The surface this binder covers on the bacterial urease accessory protein UreE is a patch of beta strands and adjoining loops. It presents several alanines, along with a histidine, a tryptophan and two arginines. The binder is a helical miniprotein of 81 residues that meets the patch with its first two helices.

Target sequence: MDIFDRLVPGGNADRTLTLSFERRCRSRQRVVLDDGSAALLALPRGTVLRDGDVPGSADGRTVCVRAAAETVSTAAHADPATLLRAAYHLGNRHVPVQIGPGWLRYLHDHVLDALCQGLGLAVAVAERPFEPEDGAYAGGGHHHGHGEATAHPHHDHD

Starting binder: SDEDEGNLSESEKNLMRGFFRQAFDLAKAAQPGLSNKKLAKMAAKASVKKFPAIIGIPDDAENRKAFRALFKKQVKKLAAQ

The predicted pose of the binder on its target:
Amino acid sequence: MDIFDRLVPGGNADRTLTLSFERRCRSRQRVVLDDGSAALLALPRGTVLRDGDVPGSADGRTVCVRAAAETVSTAAHADPATLLRAAYHLGNRHVPVQIGPGWLRYLHDHVLDALCQGLGLAVAVAERPFEPEDGAYAGGGHHHGHGEATAHPHHDHD
Amino acid sequence: SDEDEGNLSESEKNLMRGFFRQAFDLAKAAQPGLSNKKLAKMAAKASVKKFPAIIGIPDDAENRKAFRALFKKQVKKLAAQ
């Protein structure tokens, strides 16, 4: 069983490991590679794996991380001020947010969708890779399940 | 180019329409003396370039062509006002 305990800058791998964002935040875990092989991630605590990162083992084996498609909401607005207001409210609720020009993305949540819509953003739900910003917690916090934030005490997915 | 926007969900189409409307409203506020037709064409052009990234698909010529076709209908609606 491979033990991946380091990141290989600029590394390549033929093998892949597809994980959700929540799992990519768990630096130490048992995983199943995309080929079905069992492996262990034993990276330094606080490591967040991003799409294209290459974990490596002591004996030179490597795997390429892929961000799994997840159910995400994309909220968009052409006015930068409106987009900033939405980002402020999502951040105040400790929501992990992916930020792009003219849009925000977060794990789909009916309450958050309604919040963004109430601020005037158009919202779409789709299956897409999720790569949120390094949060304000990266320097002093520990990554845990994002459902423990107080911004959405209950989800209604349907 | 106008083959039913095949790969976009209704949710994504609604997002595109909402974003286009927002871009049009901003352009009209900035240049209220321009015709609705000209403002709509400006908004469509700006939206087409941004939209692949917004919905997370490749920014290639095929996808831009599909978005131009979709926004063409919206331009016609606004130009008729």

Nothing here has been tested in an assay; the structures and all effects on binding are a model's predictions. Each trial makes substitutions in the best binder so far, called the reference, and is judged against it.

What does G56T do to the binder, where a loop glycine grazes target R105 and R128? Predicted binding is reduced, and the model cannot place the variant reliably. Threonine branches close to the backbone and may restrict a loop shape that glycine adopts easily.

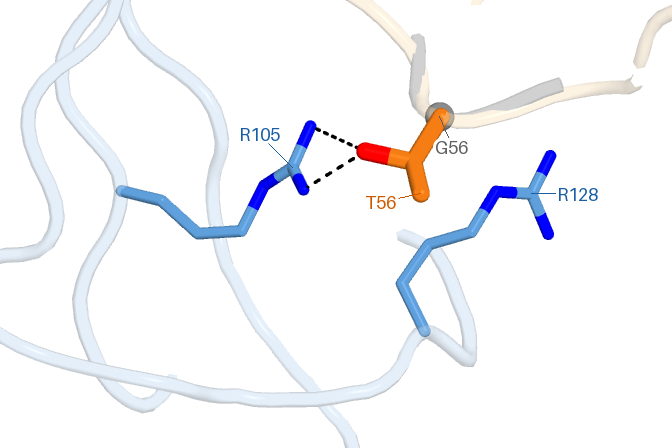
G56T near target R105 and R128, with the old residue in gray, the new one in orange and target residues in blue. Each close-up shows one of several predicted models, with close polar atoms joined by dashes; the description keeps to bonds found in a majority of the models.

In helix 2, A53 lightly brushes target W103 and R105. How does A53Q fare? Predicted binding is essentially unchanged. The glutamine reaches target P101, while binder S11 loses target A124 and V125, and binder F19 loses target A76. The gain and losses may cancel.

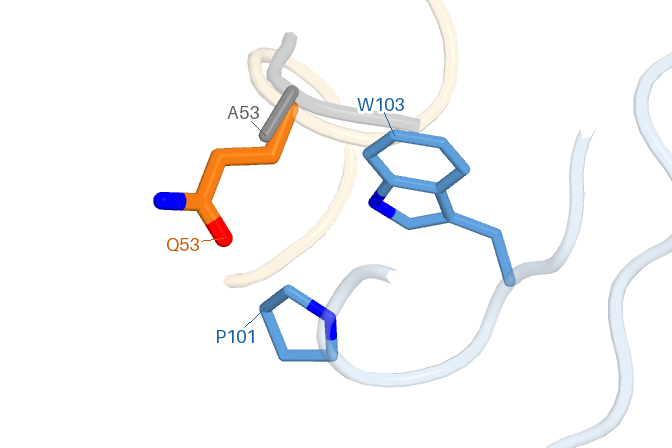
A53Q with target P101 and W103.

In helix 1, S11 rests on target A124 and hydrogen-bonds to the backbone of V125, while binder Q22 lies against target H77 and hydrogen-bonds to the backbones of A78 and G120. What follows from S11L with Q22F? Predicted binding is much weaker, with no dependable arrangement of the complex. Neither new side chain can form those hydrogen bonds, a likely cause, though their effects cannot be separated.

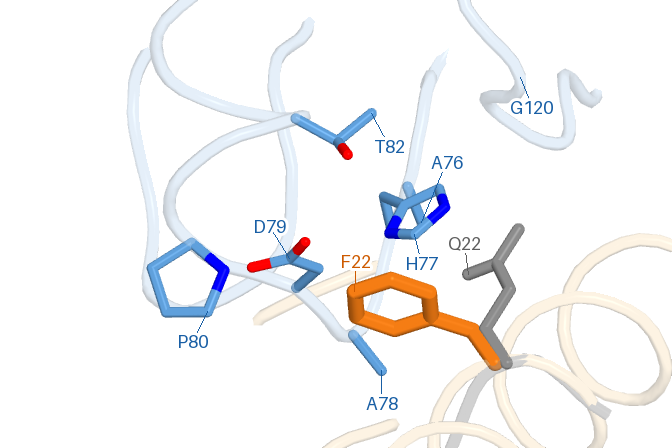
Q22F laid onto the reference pose, with target A76, H77, A78, D79, P80, T82 and G120.

Binder L15 sits against target T74, A76, A122, V123 and A124, and one helical turn along, F19 covers target A76, H77 and A78. What if L15Y and F19L are combined? The variant is far less likely to bind, by the model, and its position is uncertain. Tyrosine may be too bulky for the first site, and leucine may cover the second less well than a ring.

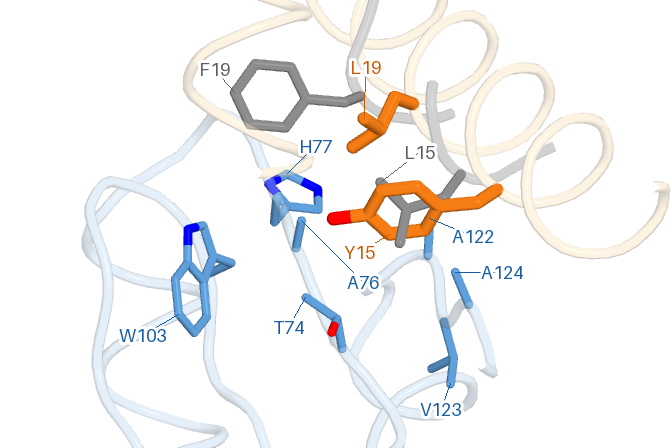
L15Y and F19L with target T74, A76, H77, W103, A122, V123 and A124.

Farther along helix 1, L26 leans on target loop residues A78 and D79. What is the effect of L26Y? It is predicted to weaken binding, and no reliable placement emerges. The larger, stiffer ring may fit this loop less well than leucine does.

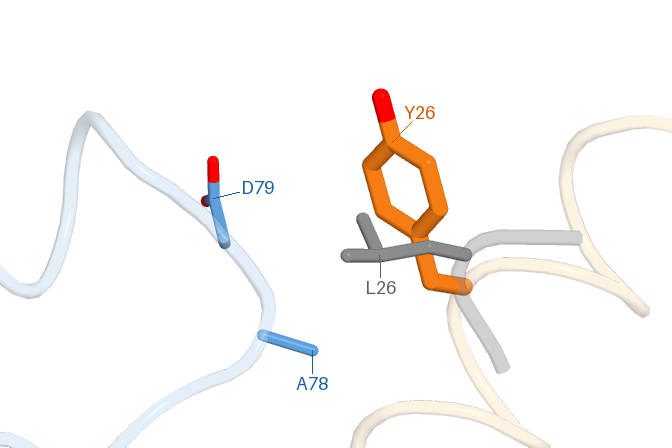
L26Y with target A78 and D79.

What happens when A53I and G56Q replace two small residues, the first skimming target W103 and R105, the second R105 and R128? Predicted binding stays about level. The isoleucine meets target P101, and its backbone hydrogen-bonds to W103. The glutamine lies against target W103 and hydrogen-bonds to R105. However, binder I54 loses its backbone bond to target R105, and binder F19 loses target A76, so the additions may amount only to an exchange.

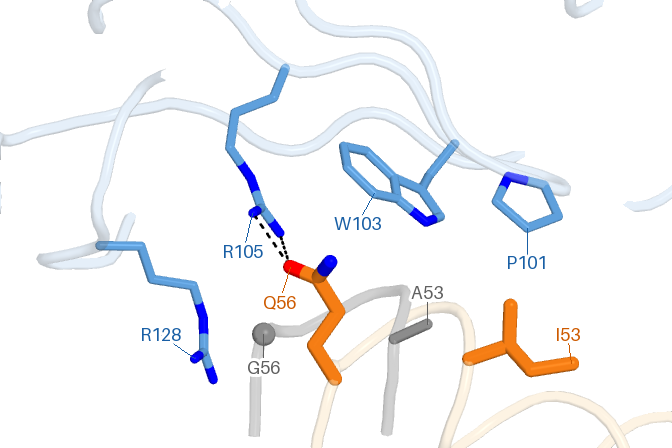
A53I and G56Q with target P101, W103, R105 and R128.

Binder E12 forms a salt bridge with target R128, and binder Q22 engages target H77, A78 and G120. How does E12W with Q22L compare? The modelled interaction gets much weaker, and the binder has no well-defined position. The pair removes both a complementary charge and a hydrogen-bonding amide, and either loss could be responsible.

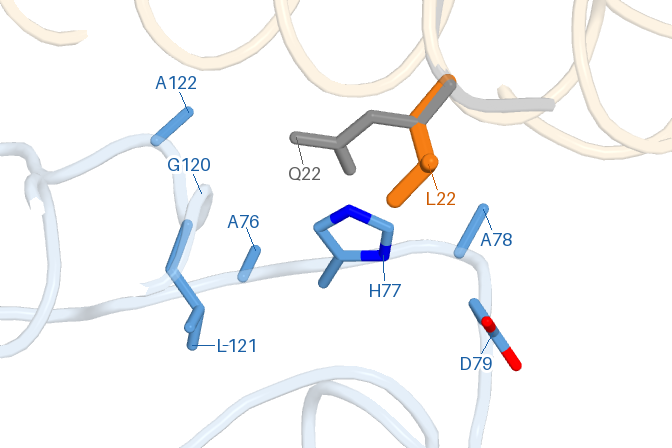
Q22L laid onto the reference pose, with target A76, H77, A78, D79, G120, L121 and A122.

Binder F19 contacts target A76, H77 and A78, while the backbone of binder I55 hydrogen-bonds to target R128. What comes of F19Y with I55L? Predicted binding is improved, and both substitutions enter the reference. The tyrosine keeps target H77 and A78 but not A76, and the leucine keeps the backbone bond. These contacts do not explain the gain, and neither substitution can be credited alone.

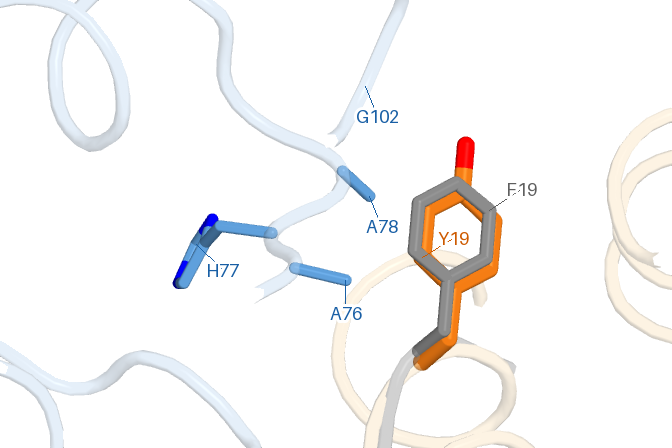
F19Y with target A76, H77, A78 and G102.

Now Y19 lies against target H77 and A78, and the backbone of binder A53 hydrogen-bonds to target W103. What do Y19L and A53Y do together? Predicted binding is greatly reduced, with no trustworthy model of the complex. Leucine at 19 again accompanies a large loss, which suggests that the ring matters, although tyrosine at 53 could also crowd the interface.

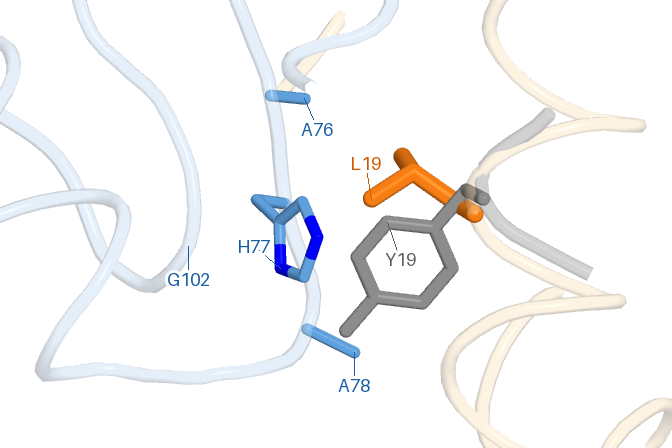
Y19L with target A76, H77, A78 and G102.

L55 bonds to target R128 through its backbone. What does changing the side chain, as in L55R, bring? The variant is much less likely to bind, by the model, which finds no convincing placement. A backbone bond still depends on how its residue is seated, and a long, positive side chain may be hard to accommodate near target R105 and R128.

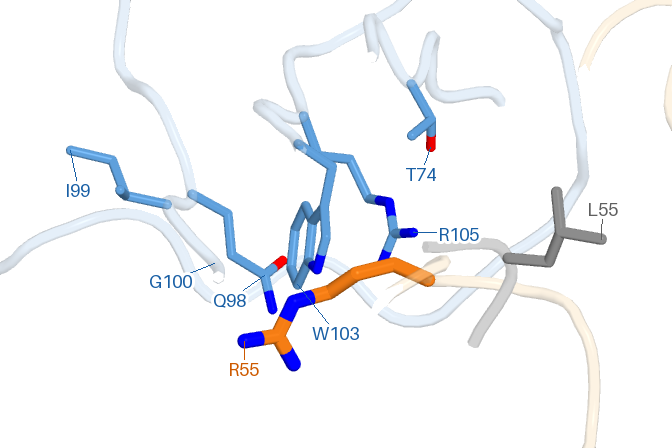
L55R laid onto the reference pose, with target T74, Q98, I99, G100, W103 and R105.

Two binder glycines make only glancing contact, G18 with target A122 and G56 with target R105 and R128. How does G18A with G56L turn out? Predicted binding is weaker. The alanine still hardly reaches A122, while the leucine lies against both arginines and forms a backbone bond to R128. Binder Y19 gains target A76, but binder L15 loses target T74 and binder A53 loses its bond to target W103. Fitting the larger residues may shift the rest of the interface unfavorably.

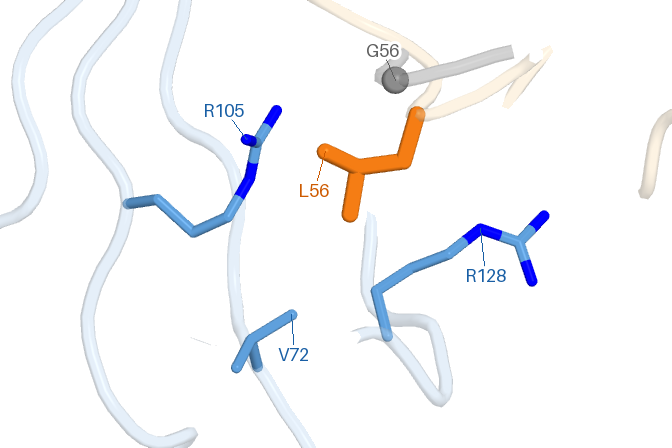
G56L with target V72, R105 and R128.

What does L15G do, where the leucine spans target T74, A76, A122, V123 and A124? It is predicted to weaken binding sharply, leaving the binder's placement unresolved. Glycine removes the nonpolar side chain that covers these small residues and also tends to loosen helices, so both effects may contribute.

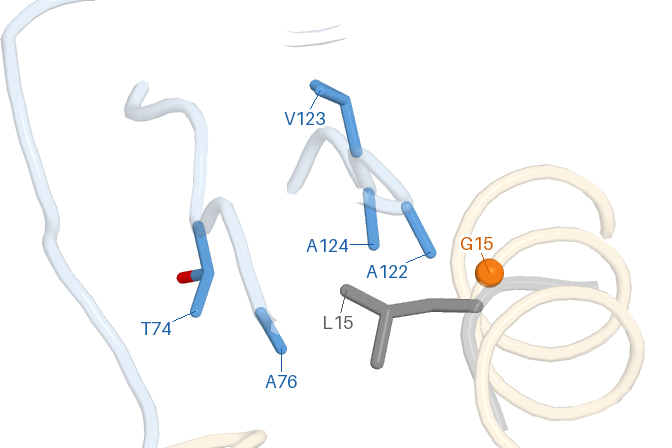
L15G with target T74, A76, A122, V123 and A124.

E12 pairs its negative charge with target R128. What is the result of E12A alone? Predicted binding is about the same, and the reference keeps its glutamate. The alanine just grazes target A124, the salt bridge is gone, and binder L15 loses target T74. The bridge seems dispensable, perhaps because water competes for surface charges. The earlier loss with E12W and Q22L therefore more likely reflects tryptophan's bulk or the change at 22.

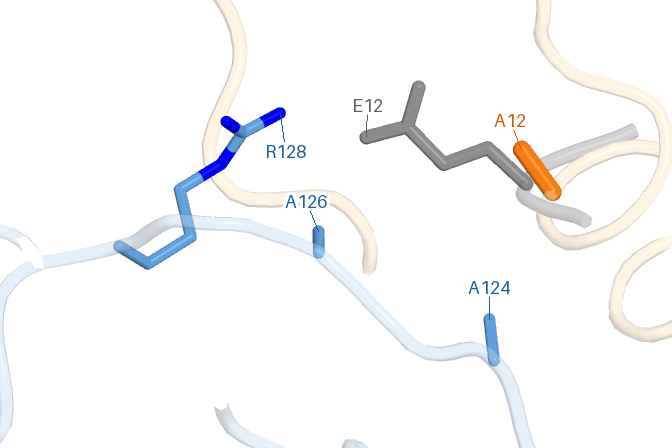
E12A with target A124, A126 and R128.

Binder A53 has a backbone bond to target W103, whereas A79, in helix 3, has no lasting target contact. How do A53S and A79L perform together? The modelled interaction gets stronger, and both are carried forward. The serine hydrogen-bonds to target W103, binder Y19 regains target A76, and the leucine stays off the interface. The added hydroxyl is a plausible cause, but an effect of leucine within the binder cannot be excluded.

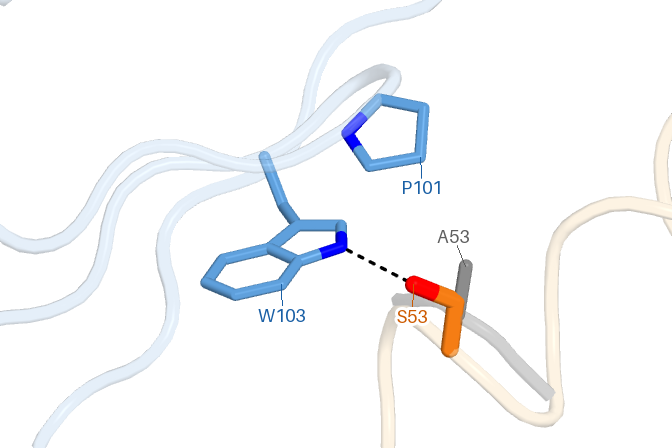
A53S with target P101 and W103.

Neither K13 in helix 1 nor L78 in helix 3 holds a contact with the target. What about K13R with L78I? Predicted binding is effectively unchanged, so neither is kept. Both new residues remain outside the interface, and binder Y19 loses target A76. Preserving charge at one site and nonpolar character at the other probably disturbs little.

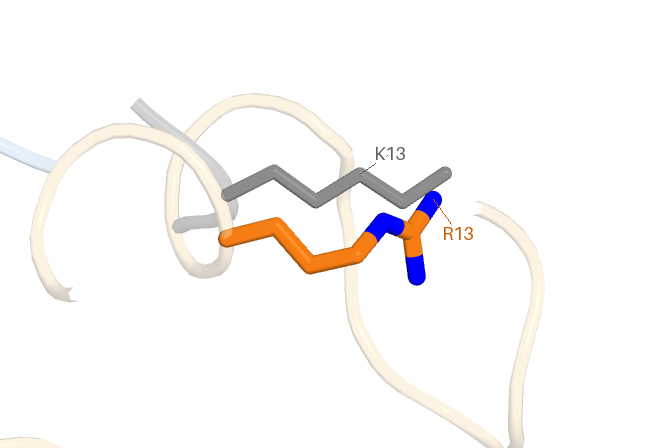
K13R, with no target residue close enough to be drawn.

G18 lies at the fringe of target A122, and binder Y19 covers target A76, H77 and A78. Where does G18K with Y19L lead? Predicted binding is far weaker. The lysine settles against A122 and the leucine retains H77 and A78, but both it and binder I54 lose target A76. This again fits a preference for a ring at 19, although leucine is never tested there alone.

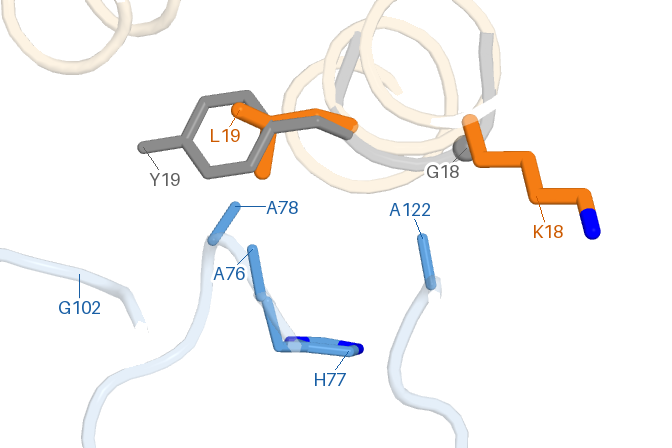
G18K and Y19L with target A76, H77, A78, G102 and A122.

F51, in helix 2, makes no persistent contact with the target. What does F51M change? Predicted binding is much stronger, and the variant becomes the reference. Methionine makes no persistent contact either, but the backbone of binder G56 gains a hydrogen bond to target R128. The flexible side chain may let helix 2 and the following loop settle differently, though the contacts alone hardly explain so large a gain.

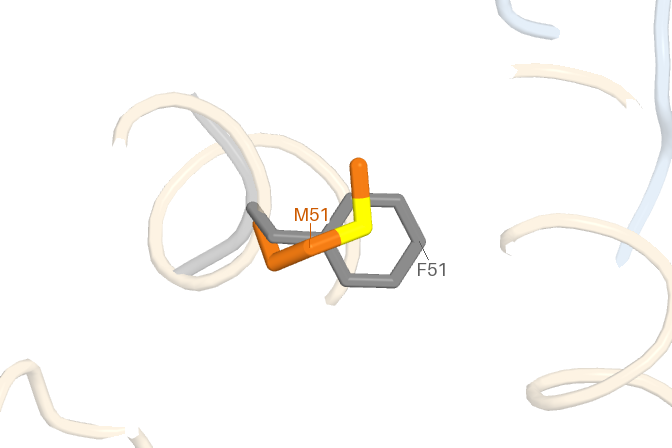
F51M, with no target residue near enough to be shown.

Binder L8, in a loop, and A43, in helix 2, also lack stable target contacts. What is the effect of L8F with A43V? Predicted binding is little changed, and the reference stands. Neither new residue engages the target, and binder Y19 loses target A76. These sites appear to tolerate the added bulk without benefiting from it.

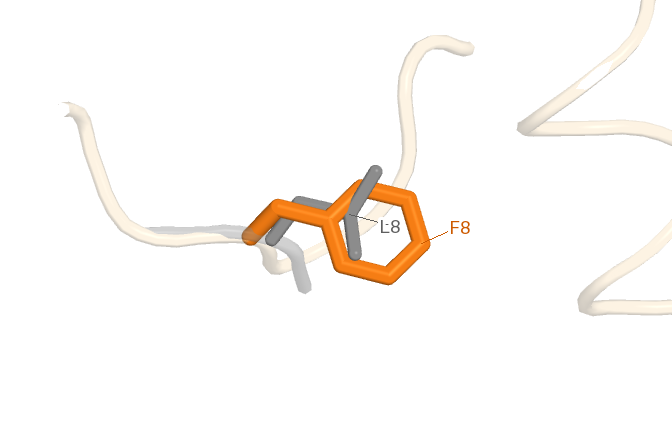
L8F, with no target residue close enough to be drawn.

The best design overall carries F19Y, F51M, A53S, I55L and A79L. Its predicted binding is much stronger than that of the starting binder, and its interface is modelled with confidence.

Final binder: SDEDEGNLSESEKNLMRGYFRQAFDLAKAAQPGLSNKKLAKMAAKASVKKMPSILGIPDDAENRKAFRALFKKQVKKLLAQ

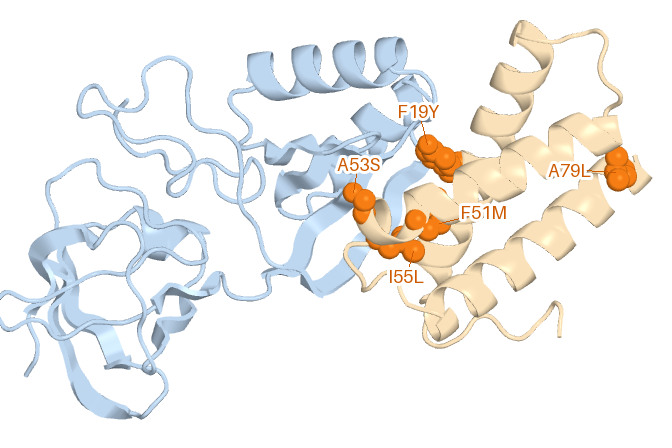
The final complex, with the target in pale blue, the binder in pale orange and side chains that differ from the start as orange spheres.

Against this target, the predictions favor a first helix that combines nonpolar cover with hydrogen bonds to the target's backbone. That means leucine at binder position 15 over target A76 and A122 to A124, an aromatic ring at 19 over target A76 to A78, and leucine at 26 beside target A78 and D79. Binder S11 and Q22 supply the hydrogen bonds, though the evidence for each comes from paired substitutions. The salt bridge from binder E12 appears optional.

Binder positions 53 to 56 hydrogen-bond to target W103, R105 and R128, largely through their own backbone. Here the predictions favor a small polar serine at 53, nonpolar isoleucine and leucine at 54 and 55, and glycine at 56, supported by methionine at 51. Of these, I54 is never varied, and the gains with S53 and L55 are each shared with a second substitution.

The predictions disfavor glycine at binder position 15, tyrosine at 26, arginine at 55 and threonine at 56, as well as the tested combinations with leucine at 19 or a nonpolar residue at 22. Larger side chains at 53 and 56 can add contacts, but in these trials they come with losses elsewhere and no gain in predicted binding.